Nanobody mutations at a mixed polar and hydrophobic site on a thioesterase

The site on this thioesterase from a Flavobacteriales bacterium mixes nonpolar strand residues with arginines, glutamates and a polar loop. A binder must cover the hydrophobic surface without stripping water from charged groups and leaving them unpaired. The binder here is a nanobody (VHH). All structures and binding outcomes are computed predictions, with no affinity measurements behind them.

Target sequence: MYQKTHTEFFRIRYGETDRMGYAYYGHYAEFFEVARVEFLRKAGLSYKELEERGFLLPVYSYNVKFYKPAFYDDVITVEVKLTEVKASRLVFGYKTFNQDGIQLNEAQTTLVMVSKENGKPTRIPVFFRKLIFGE

Starting nanobody: QVQLQESGGGLVQAGGSLRLSCAASGRTFSIVAIGWFRQAPGTEREFVAAIFWDSGYTYYADSVKGRFTISIDKAKNTVYLQMNSLKPEDTAVYYCAALVESGYRLTFGYWGQGTQVTVSS

Here is the predicted structure of the unmutated complex.
């Protein structure tokens, strides 16, 4: 199992808050996407390169547990790591903290490796395993 | 806009200690956090530790937790990395970097030149 953690940082902007003054929950999907994409890019594989090799990595499921809100002008830290690998699926875990180290949420996305040729789930390719797992 | 200079690297025996310094100058009001990174030959640069400039909250990579301590002296615009219980695998060039606003998100946009740390067995 690949155990490295990647982090991304965001400042919560006025336009990202809801009427309550909290960071709108829907924006976390975008923060988590950035973190996941950069995790893979740092490991040597952009989503664009994956697609050029004939594969897609759509999200199958997404869940979040919210503990505390973020507010306008907070700086949040998003941690991402790859928690599970199965024949055709990848599970990423996320945790978000504010600038004082308080955990705001935790989340999970499950992605499915899909062949562009036939549009069907496919086994995670060897080149992906070598880059991401060091195999 | 922001200039960073590392110092304090050197040769040390396993089990020993070193203290690295990162002196910041220029538009230091723009700094959100200072991070330390390291890169050994033939490897990717990896995150070591960070400290938020205003809050003082610290964050550590798992590989250094309990051995390294990051701290800040705001009056001197200087961040320190105290490295204890050093291991040969800590051998690397250590860089400090400033987390600043860059469009939509925060990025480490300013980097020092690096300081060599060598831990002999």
């Amino acid at each position: 199992m690949y155990q490295k953690t990647h982090t991304e940082f965001f400042r919560i902007r006025y336009g990202e808050t809801d009427r309550m003054g909290y960071a709108y929950y829907g924006h976390y999907a975008e923060f988590f996407e950035v973190a996941r994409v950069e995790f893979l890019r740092k490991a040597g594989l952009s989503y664009k390169e994956l697609e050029e090799r004939g594969f897609l990595l759509p999200v199958y499921s997404y869940n979040v547990k919210f503990y505390k809100p973020a507010f306008y002008d907070d700086v949040i830290t998003v941690e991402v790591k790859l928690t599970e690998v199965k024949a055709s699926r990848l599970v990423f875990g996320y945790k978000t903290f504010n600038q004082d180290g308080i955990q705001l949420n935790e989340a999970q996305t499950t992605l499915v490796m899909v062949s562009k040729e036939n549009g069907k789930p496919t086994r995670i390719p060897v080149f992906f395993r070598k880059l991401i797992f060091g195999e | 806009q922001v200039q960073l200079q590392e110092s304090g690297g050197g040769l040390v025996q396993a089990g020993g200690s070193l203290r690295l310094s990162c002196a910041a100058s220029g538009r230091t009001f723009s700094i959100v956090a200072i991070g330390w990174f390291r890169q050994a030959p033939g490897t990717e640069r990896e995150f070591v530790a960070a400290i938020f400039w205003d809050s003082g909250y610290t964050y550590y990579a798992d590989s250094v937790k309990g051995r390294f301590t990051i701290s800040i002296d705001k009056a001197k615009n200087t961040v320190y990395l105290q490295m204890n219980s050093l291991k040969p695998e800590d051998t690397a060039v250590y860089y400090c970097a400033a987390l600043v606003e860059s469009g939509y998100r925060l990025t480490f946009g300013y980097w020092g030149q690096g300081t060599q740390v060598t831990v002999s067995s």

Numbering is sequential along each chain rather than by an antibody scheme. All mutations are in the binder, and each variant is made from and compared with the baseline, the best design so far.

1. E101H replaces a CDR3 glutamate that forms a salt bridge with target Arg11. The mutation is predicted to render the binder less potent than the baseline and is dropped. No reliable bound structure emerges, but a mostly neutral histidine would give up the charge pairing, which may explain the loss.

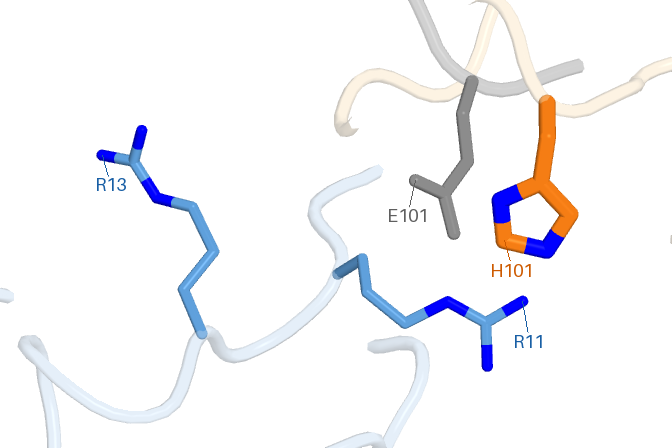
E101H beside target Arg11 and Arg13, with the old side chain in gray, the new one in orange and target residues in blue. Here and below, any dashes link polar atoms that lie close in one sampled model; some don't hold up in repeat predictions, and the text doesn't count them.

2. S55T adds a methyl group to a CDR2 serine that hydrogen-bonds to the backbone of target Gln99. Predicted association is on par with the baseline, so serine stays. Thr55 keeps the bond and rests against Gln99, while binder Leu106 gains contact with target Arg11. These additions apparently count for little.

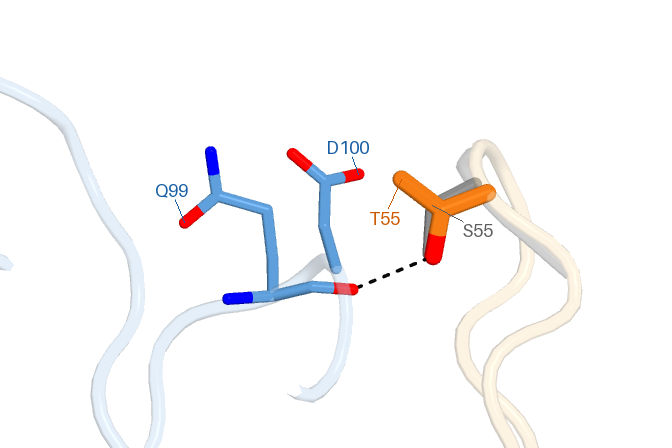
S55T with target Gln99 and Asp100.

3. Y59L replaces a CDR2 tyrosine that touches target Thr7 and hydrogen-bonds to Glu79, while E101T removes the salt bridge to target Arg11. The computed outcome is a gain in binding, and this variant becomes the baseline. Leu59 now lies against target Phe9, Thr101 only grazes Arg11, and binder Tyr57 adds contact with target Gln99. Better nonpolar coverage of Phe9 may outweigh the lost polar bonds, although this variant does not separate the mutations.

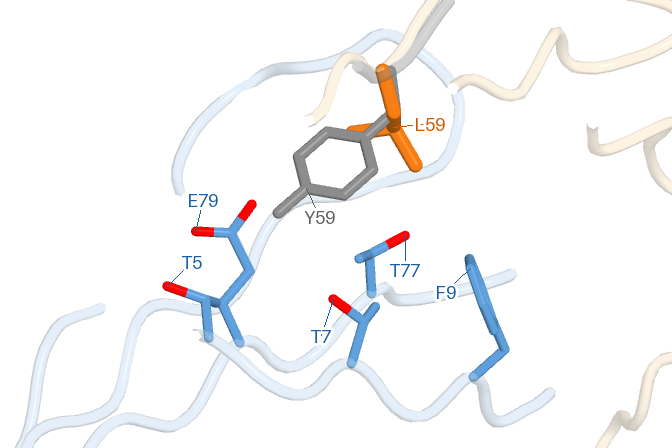
Y59L with target Thr7, Phe9 and Glu79.

4. V32F enlarges a CDR1 valine that contacts target Val75, and T101V removes the hydroxyl from the threonine at the edge of target Arg11. Together they are predicted to make the binder far less potent, and neither is kept. The complex cannot be modelled with confidence. A phenyl ring may be too bulky beside Val75, but the change at 101 could also contribute.

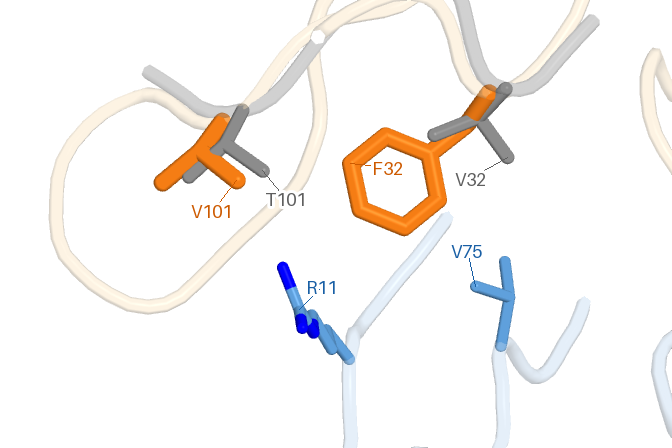
V32F and T101V with target Val75 and Arg11.

5. L59Y restores tyrosine in place of the leucine that covers target Phe9. Modelled association is disfavored relative to the baseline, and leucine remains. The new contacts are uncertain, but this reversal isolates position 59: with Thr101 present, leucine is preferred, possibly for its contact with Phe9.

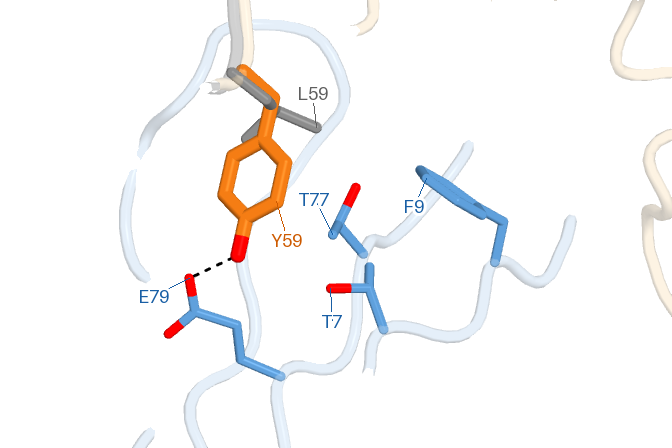
L59Y with target Thr7, Phe9, Thr77 and Glu79.

6. F108E substitutes an acid for a CDR3 phenylalanine that also sits against target Phe9. The predicted outcome is a loss of binding, and the baseline stands. No dependable placement is found for the binder. A carboxylate is costly to remove from water and probably makes a poor partner for the target's ring.

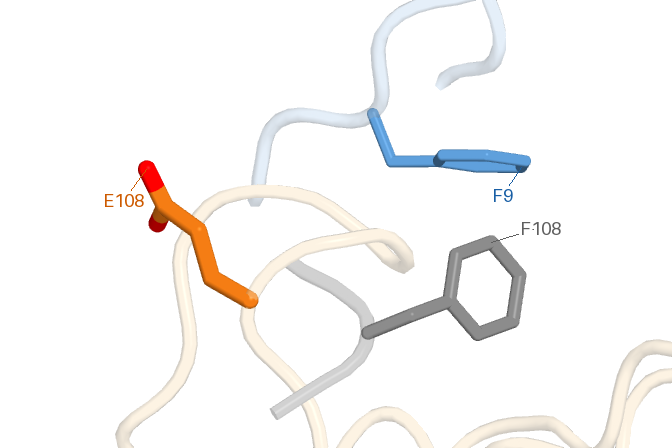
F108E near target Phe9, with the variant laid onto the earlier design's pose.

7. S55K, T101W and Y104Q change residues that respectively bond to the backbone of target Gln99, skim Arg11 and lie against Arg13. The combination is expected to leave the binder far less potent and is discarded. Its binding geometry is unresolved. Added charge, a bulky indole and the loss of the tyrosine ring are all possible causes.

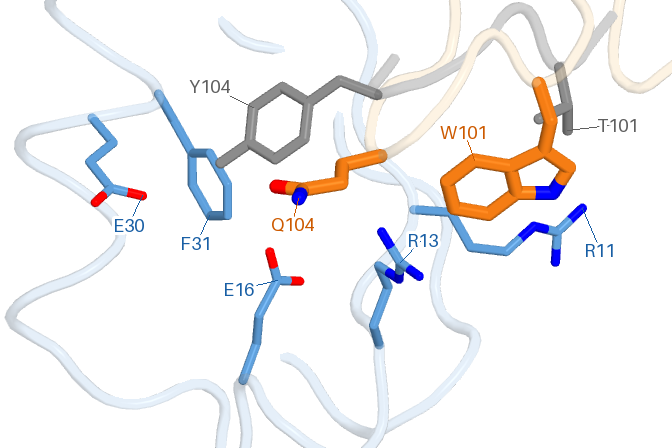
Y104Q and T101W with target Arg11, Arg13, Glu16, Glu30 and Phe31.

8. S55Q lengthens the CDR2 side chain that hydrogen-bonds to the backbone of target Gln99. Computed association matches the baseline, which is retained. Gln55 loses the bond but leans on Gln99 instead, suggesting that this hydrogen bond is replaceable.

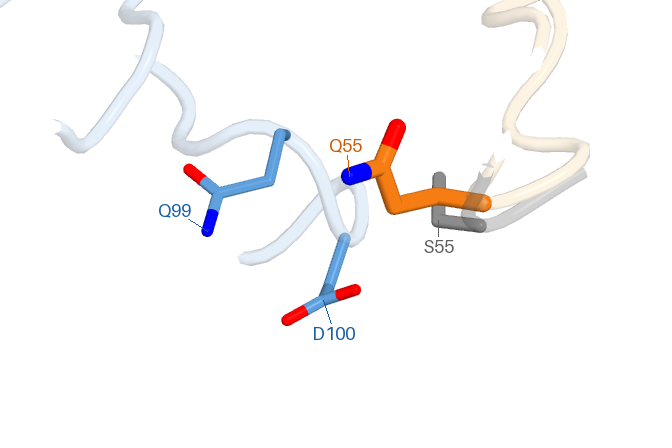
S55Q with target Gln99 and Asp100.

9. L99I exchanges a CDR3 leucine on target Phe9 for its isomer. The result is a predicted loss of binding, so leucine is kept. The variant yields no trustworthy view of the interface. Because size and hydrophobicity hardly change, shape is the likely cause: isoleucine branches nearer the backbone and may fit the ring less well.

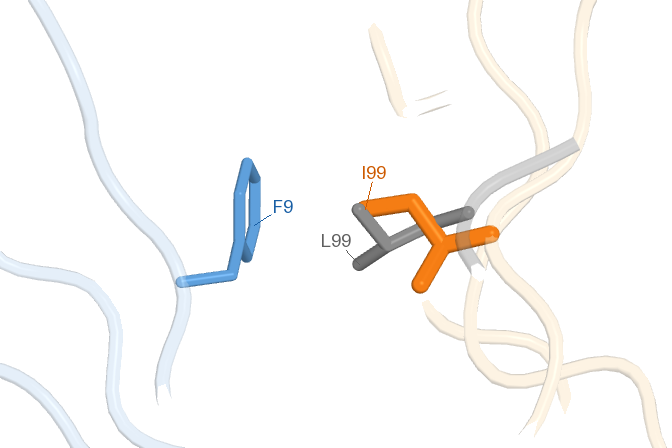
L99I with target Phe9.

10. Y57W enlarges a CDR2 aromatic residue lying along target Gln99, Asp100 and Gly101. The mutation is predicted to render the binder far more potent and enters the baseline. Trp57 keeps contact with Asp100 and Gly101, gives up Gln99 and reaches target Thr77 and Phe97. The broader indole probably buries more surface by spanning the loop and its neighboring strands.

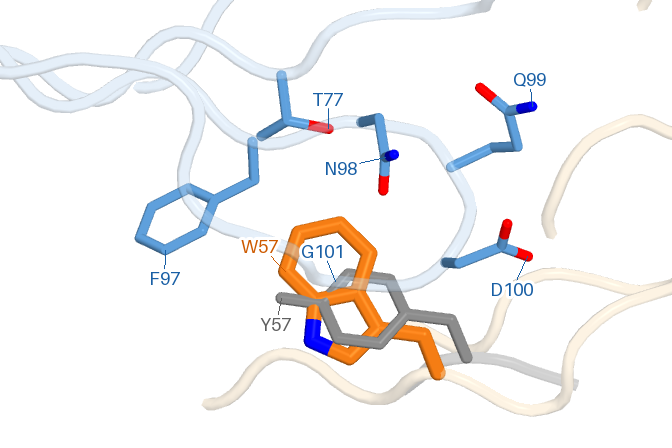
Y57W with target Thr77, Phe97 and the loop from Asn98 to Gly101.

11. V32A, Y104I and F108L each shrink a side chain. In the baseline, binder Val32 meets target Val75, Tyr104 meets target Phe10, Arg13, Glu16 and Phe31, and Phe108 meets target Phe9. Predicted association is strongly disfavored, and the variant is set aside. No convincing complex is obtained. Thinner packing across the interface is plausible, with no single mutation identifiable as the cause.

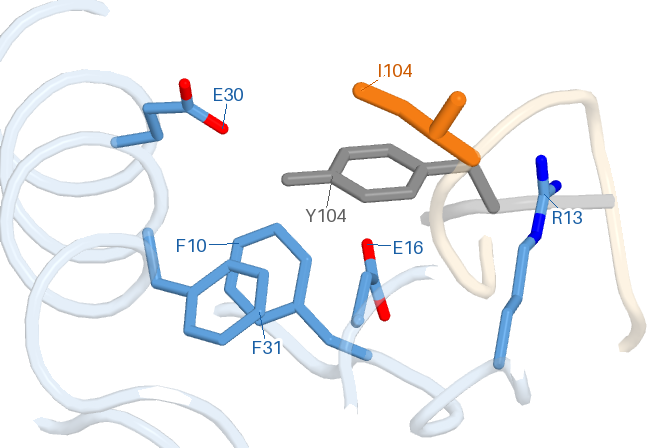
Y104I with target Phe10, Arg13, Glu16, Glu30 and Phe31.

12. I34V shortens a CDR1 residue with no persistent target contact, and L59Y replaces the leucine on target Phe9. The modelled outcome is a loss of binding, leaving the baseline unchanged. Val34 likewise makes no stable contact, while Tyr59 trades Phe9 for target Thr7 and a hydrogen bond to Glu79. Either that trade or altered packing within the nanobody could be responsible.

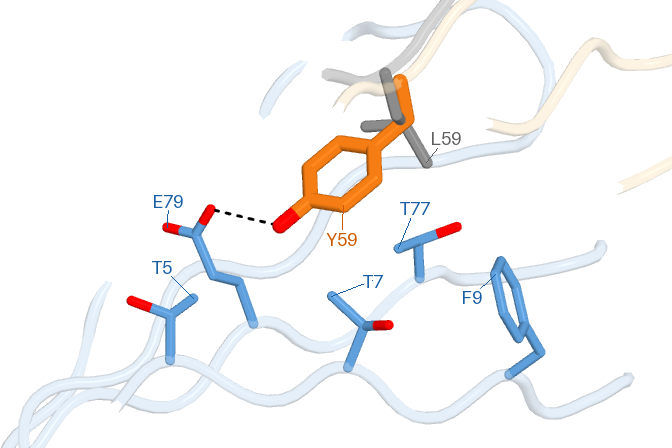
L59Y with target Thr5, Thr7, Phe9, Thr77 and Glu79.

13. F29D in CDR1 and S102G in CDR3 alter residues without consistent target contacts, while T101E returns glutamate to the position that brushes target Arg11. The set is predicted to make the binder more potent and is carried forward whole. Glu101 lies along Arg11 and restores the salt bridge, whereas Asp29 and Gly102 remain unengaged. Binder Trp57, Tyr104 and Arg105 gain packing against target Gln99, Val34 and Glu8, respectively. Charge pairing is the most direct explanation, but the other mutations may help by changing loop conformation.

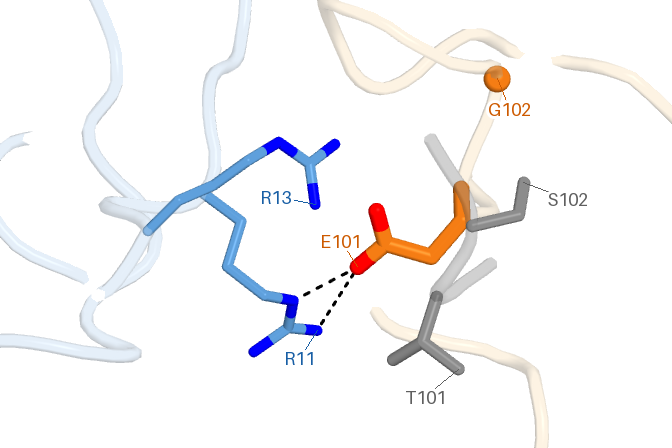
T101E and S102G with target Arg11 and Arg13.

14. G103R and L106M both fall in CDR3. Gly103 has no lasting target contact, while Leu106 forms a backbone-to-backbone hydrogen bond with target Phe9 and nestles against Phe9, Phe10, Arg11 and Val75. Computed association is disfavored relative to the baseline, and both mutations are dropped. Met106 preserves the leucine's contacts and Arg103 just reaches target Arg13, but binder Tyr104 loses target Phe10 and Phe31. Repulsion between the arginines or lost glycine flexibility may shift the loop, though methionine could also play a part.

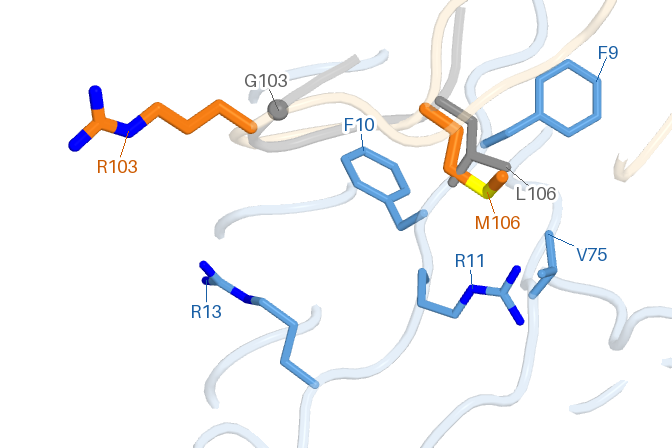
L106M and G103R with target Phe9, Phe10, Arg11, Arg13 and Val75.

15. L59K and L99D put charges in place of leucines that both touch target Phe9. The predicted outcome is a large loss of binding, and the leucines stay. The bound arrangement is uncertain, but surrounding a nonpolar ring with charged groups would probably sacrifice packing and incur a desolvation cost.

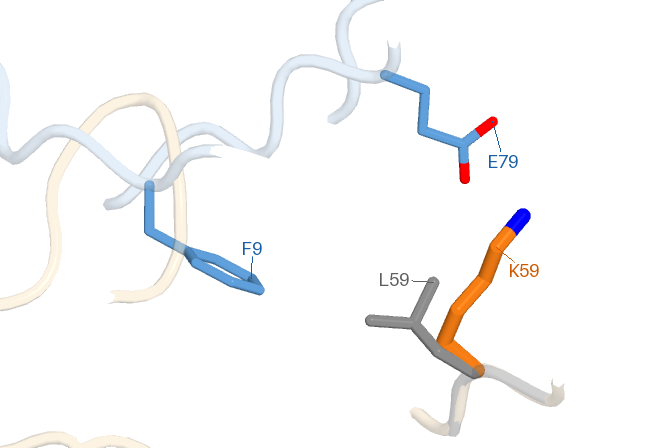
L59K near target Phe9 and Glu79, with the variant laid onto the earlier design's pose.

16. L106V shortens the leucine that pairs with the backbone of target Phe9 and contacts Phe9, Phe10, Arg11 and Val75. The binder is expected to become far less potent, and the mutation is rejected. Val106 loses both the backbone bond and Val75. Binder Phe52, Trp57 and Tyr104 also lose target Val75, Gln99 and Val34, respectively. Leucine's reach therefore appears to help seat both CDR2 and CDR3.

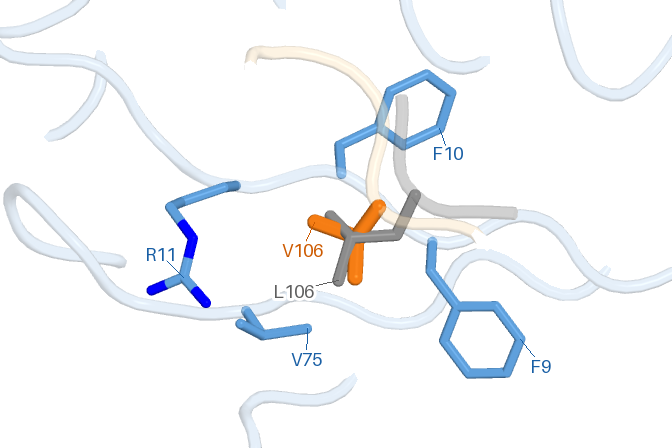
L106V with target Phe9, Phe10, Arg11 and Val75.

17. L59Y again replaces the leucine against target Phe9, now in a baseline that includes Trp57 and Glu101. Predicted association is on par with that baseline, so leucine is retained. Tyr59 touches target Thr7 and hydrogen-bonds to Glu79, and binder Arg45 gains a backbone hydrogen bond with target Lys42. These contacts may offset the loss of Phe9 here, implying that leucine's advantage depends on the surrounding sequence.

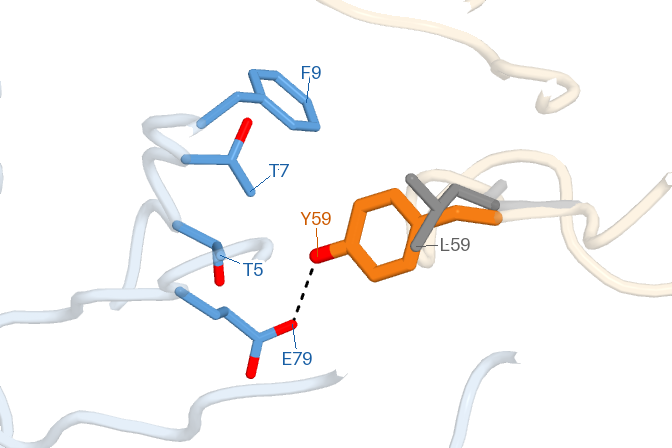
L59Y with target Thr5, Thr7, Phe9 and Glu79.

The best design overall is variant 13, which differs from the start by F29D, Y57W, Y59L and S102G. It is predicted to bind far better than the starting nanobody, and its interface is modelled with confidence.

Final nanobody: QVQLQESGGGLVQAGGSLRLSCAASGRTDSIVAIGWFRQAPGTEREFVAAIFWDSGWTLYADSVKGRFTISIDKAKNTVYLQMNSLKPEDTAVYYCAALVEGGYRLTFGYWGQGTQVTVSS

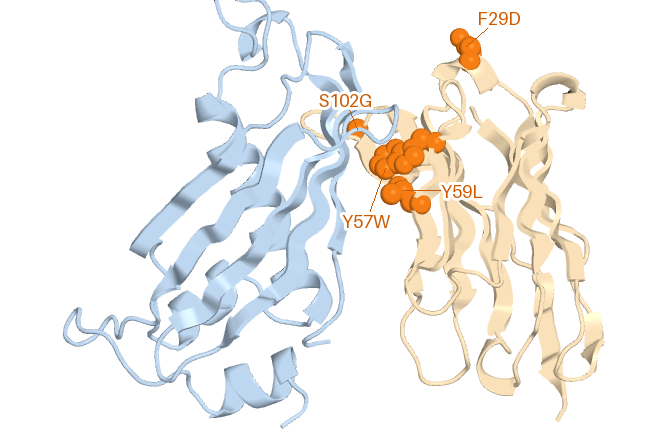
The final complex, with the target in pale blue, the binder in pale orange and side chains that differ from the start as orange spheres.

The predictions favor a closely fitted hydrophobic cluster around target Phe9 and Val75. Binder Leu106 anchors it with side-chain packing and a backbone hydrogen bond, supported by Leu99 and Phe108. Binder Val32 and Phe52 also line this patch, although neither is tested individually. Leucine at binder position 59 matches or beats tyrosine, depending on context. The clearest single gain comes from tryptophan at 57, which reaches target Thr77 and Phe97.

Around this core, the favored design pairs binder Glu101 with target Arg11 and binder Arg105 with target Glu8 and Glu38. It also keeps the ring of binder Tyr104 against target Phe10, Phe31 and Val34. Binder position 55 accepts serine, threonine or glutamine. The predictions disfavor beta-branched replacements at 99 and 106, charges beside target Phe9 and histidine at 101. Resizing residue 32, removing the ring at 104 and placing arginine at 103 also look unfavorable, but that evidence comes only from combined mutations.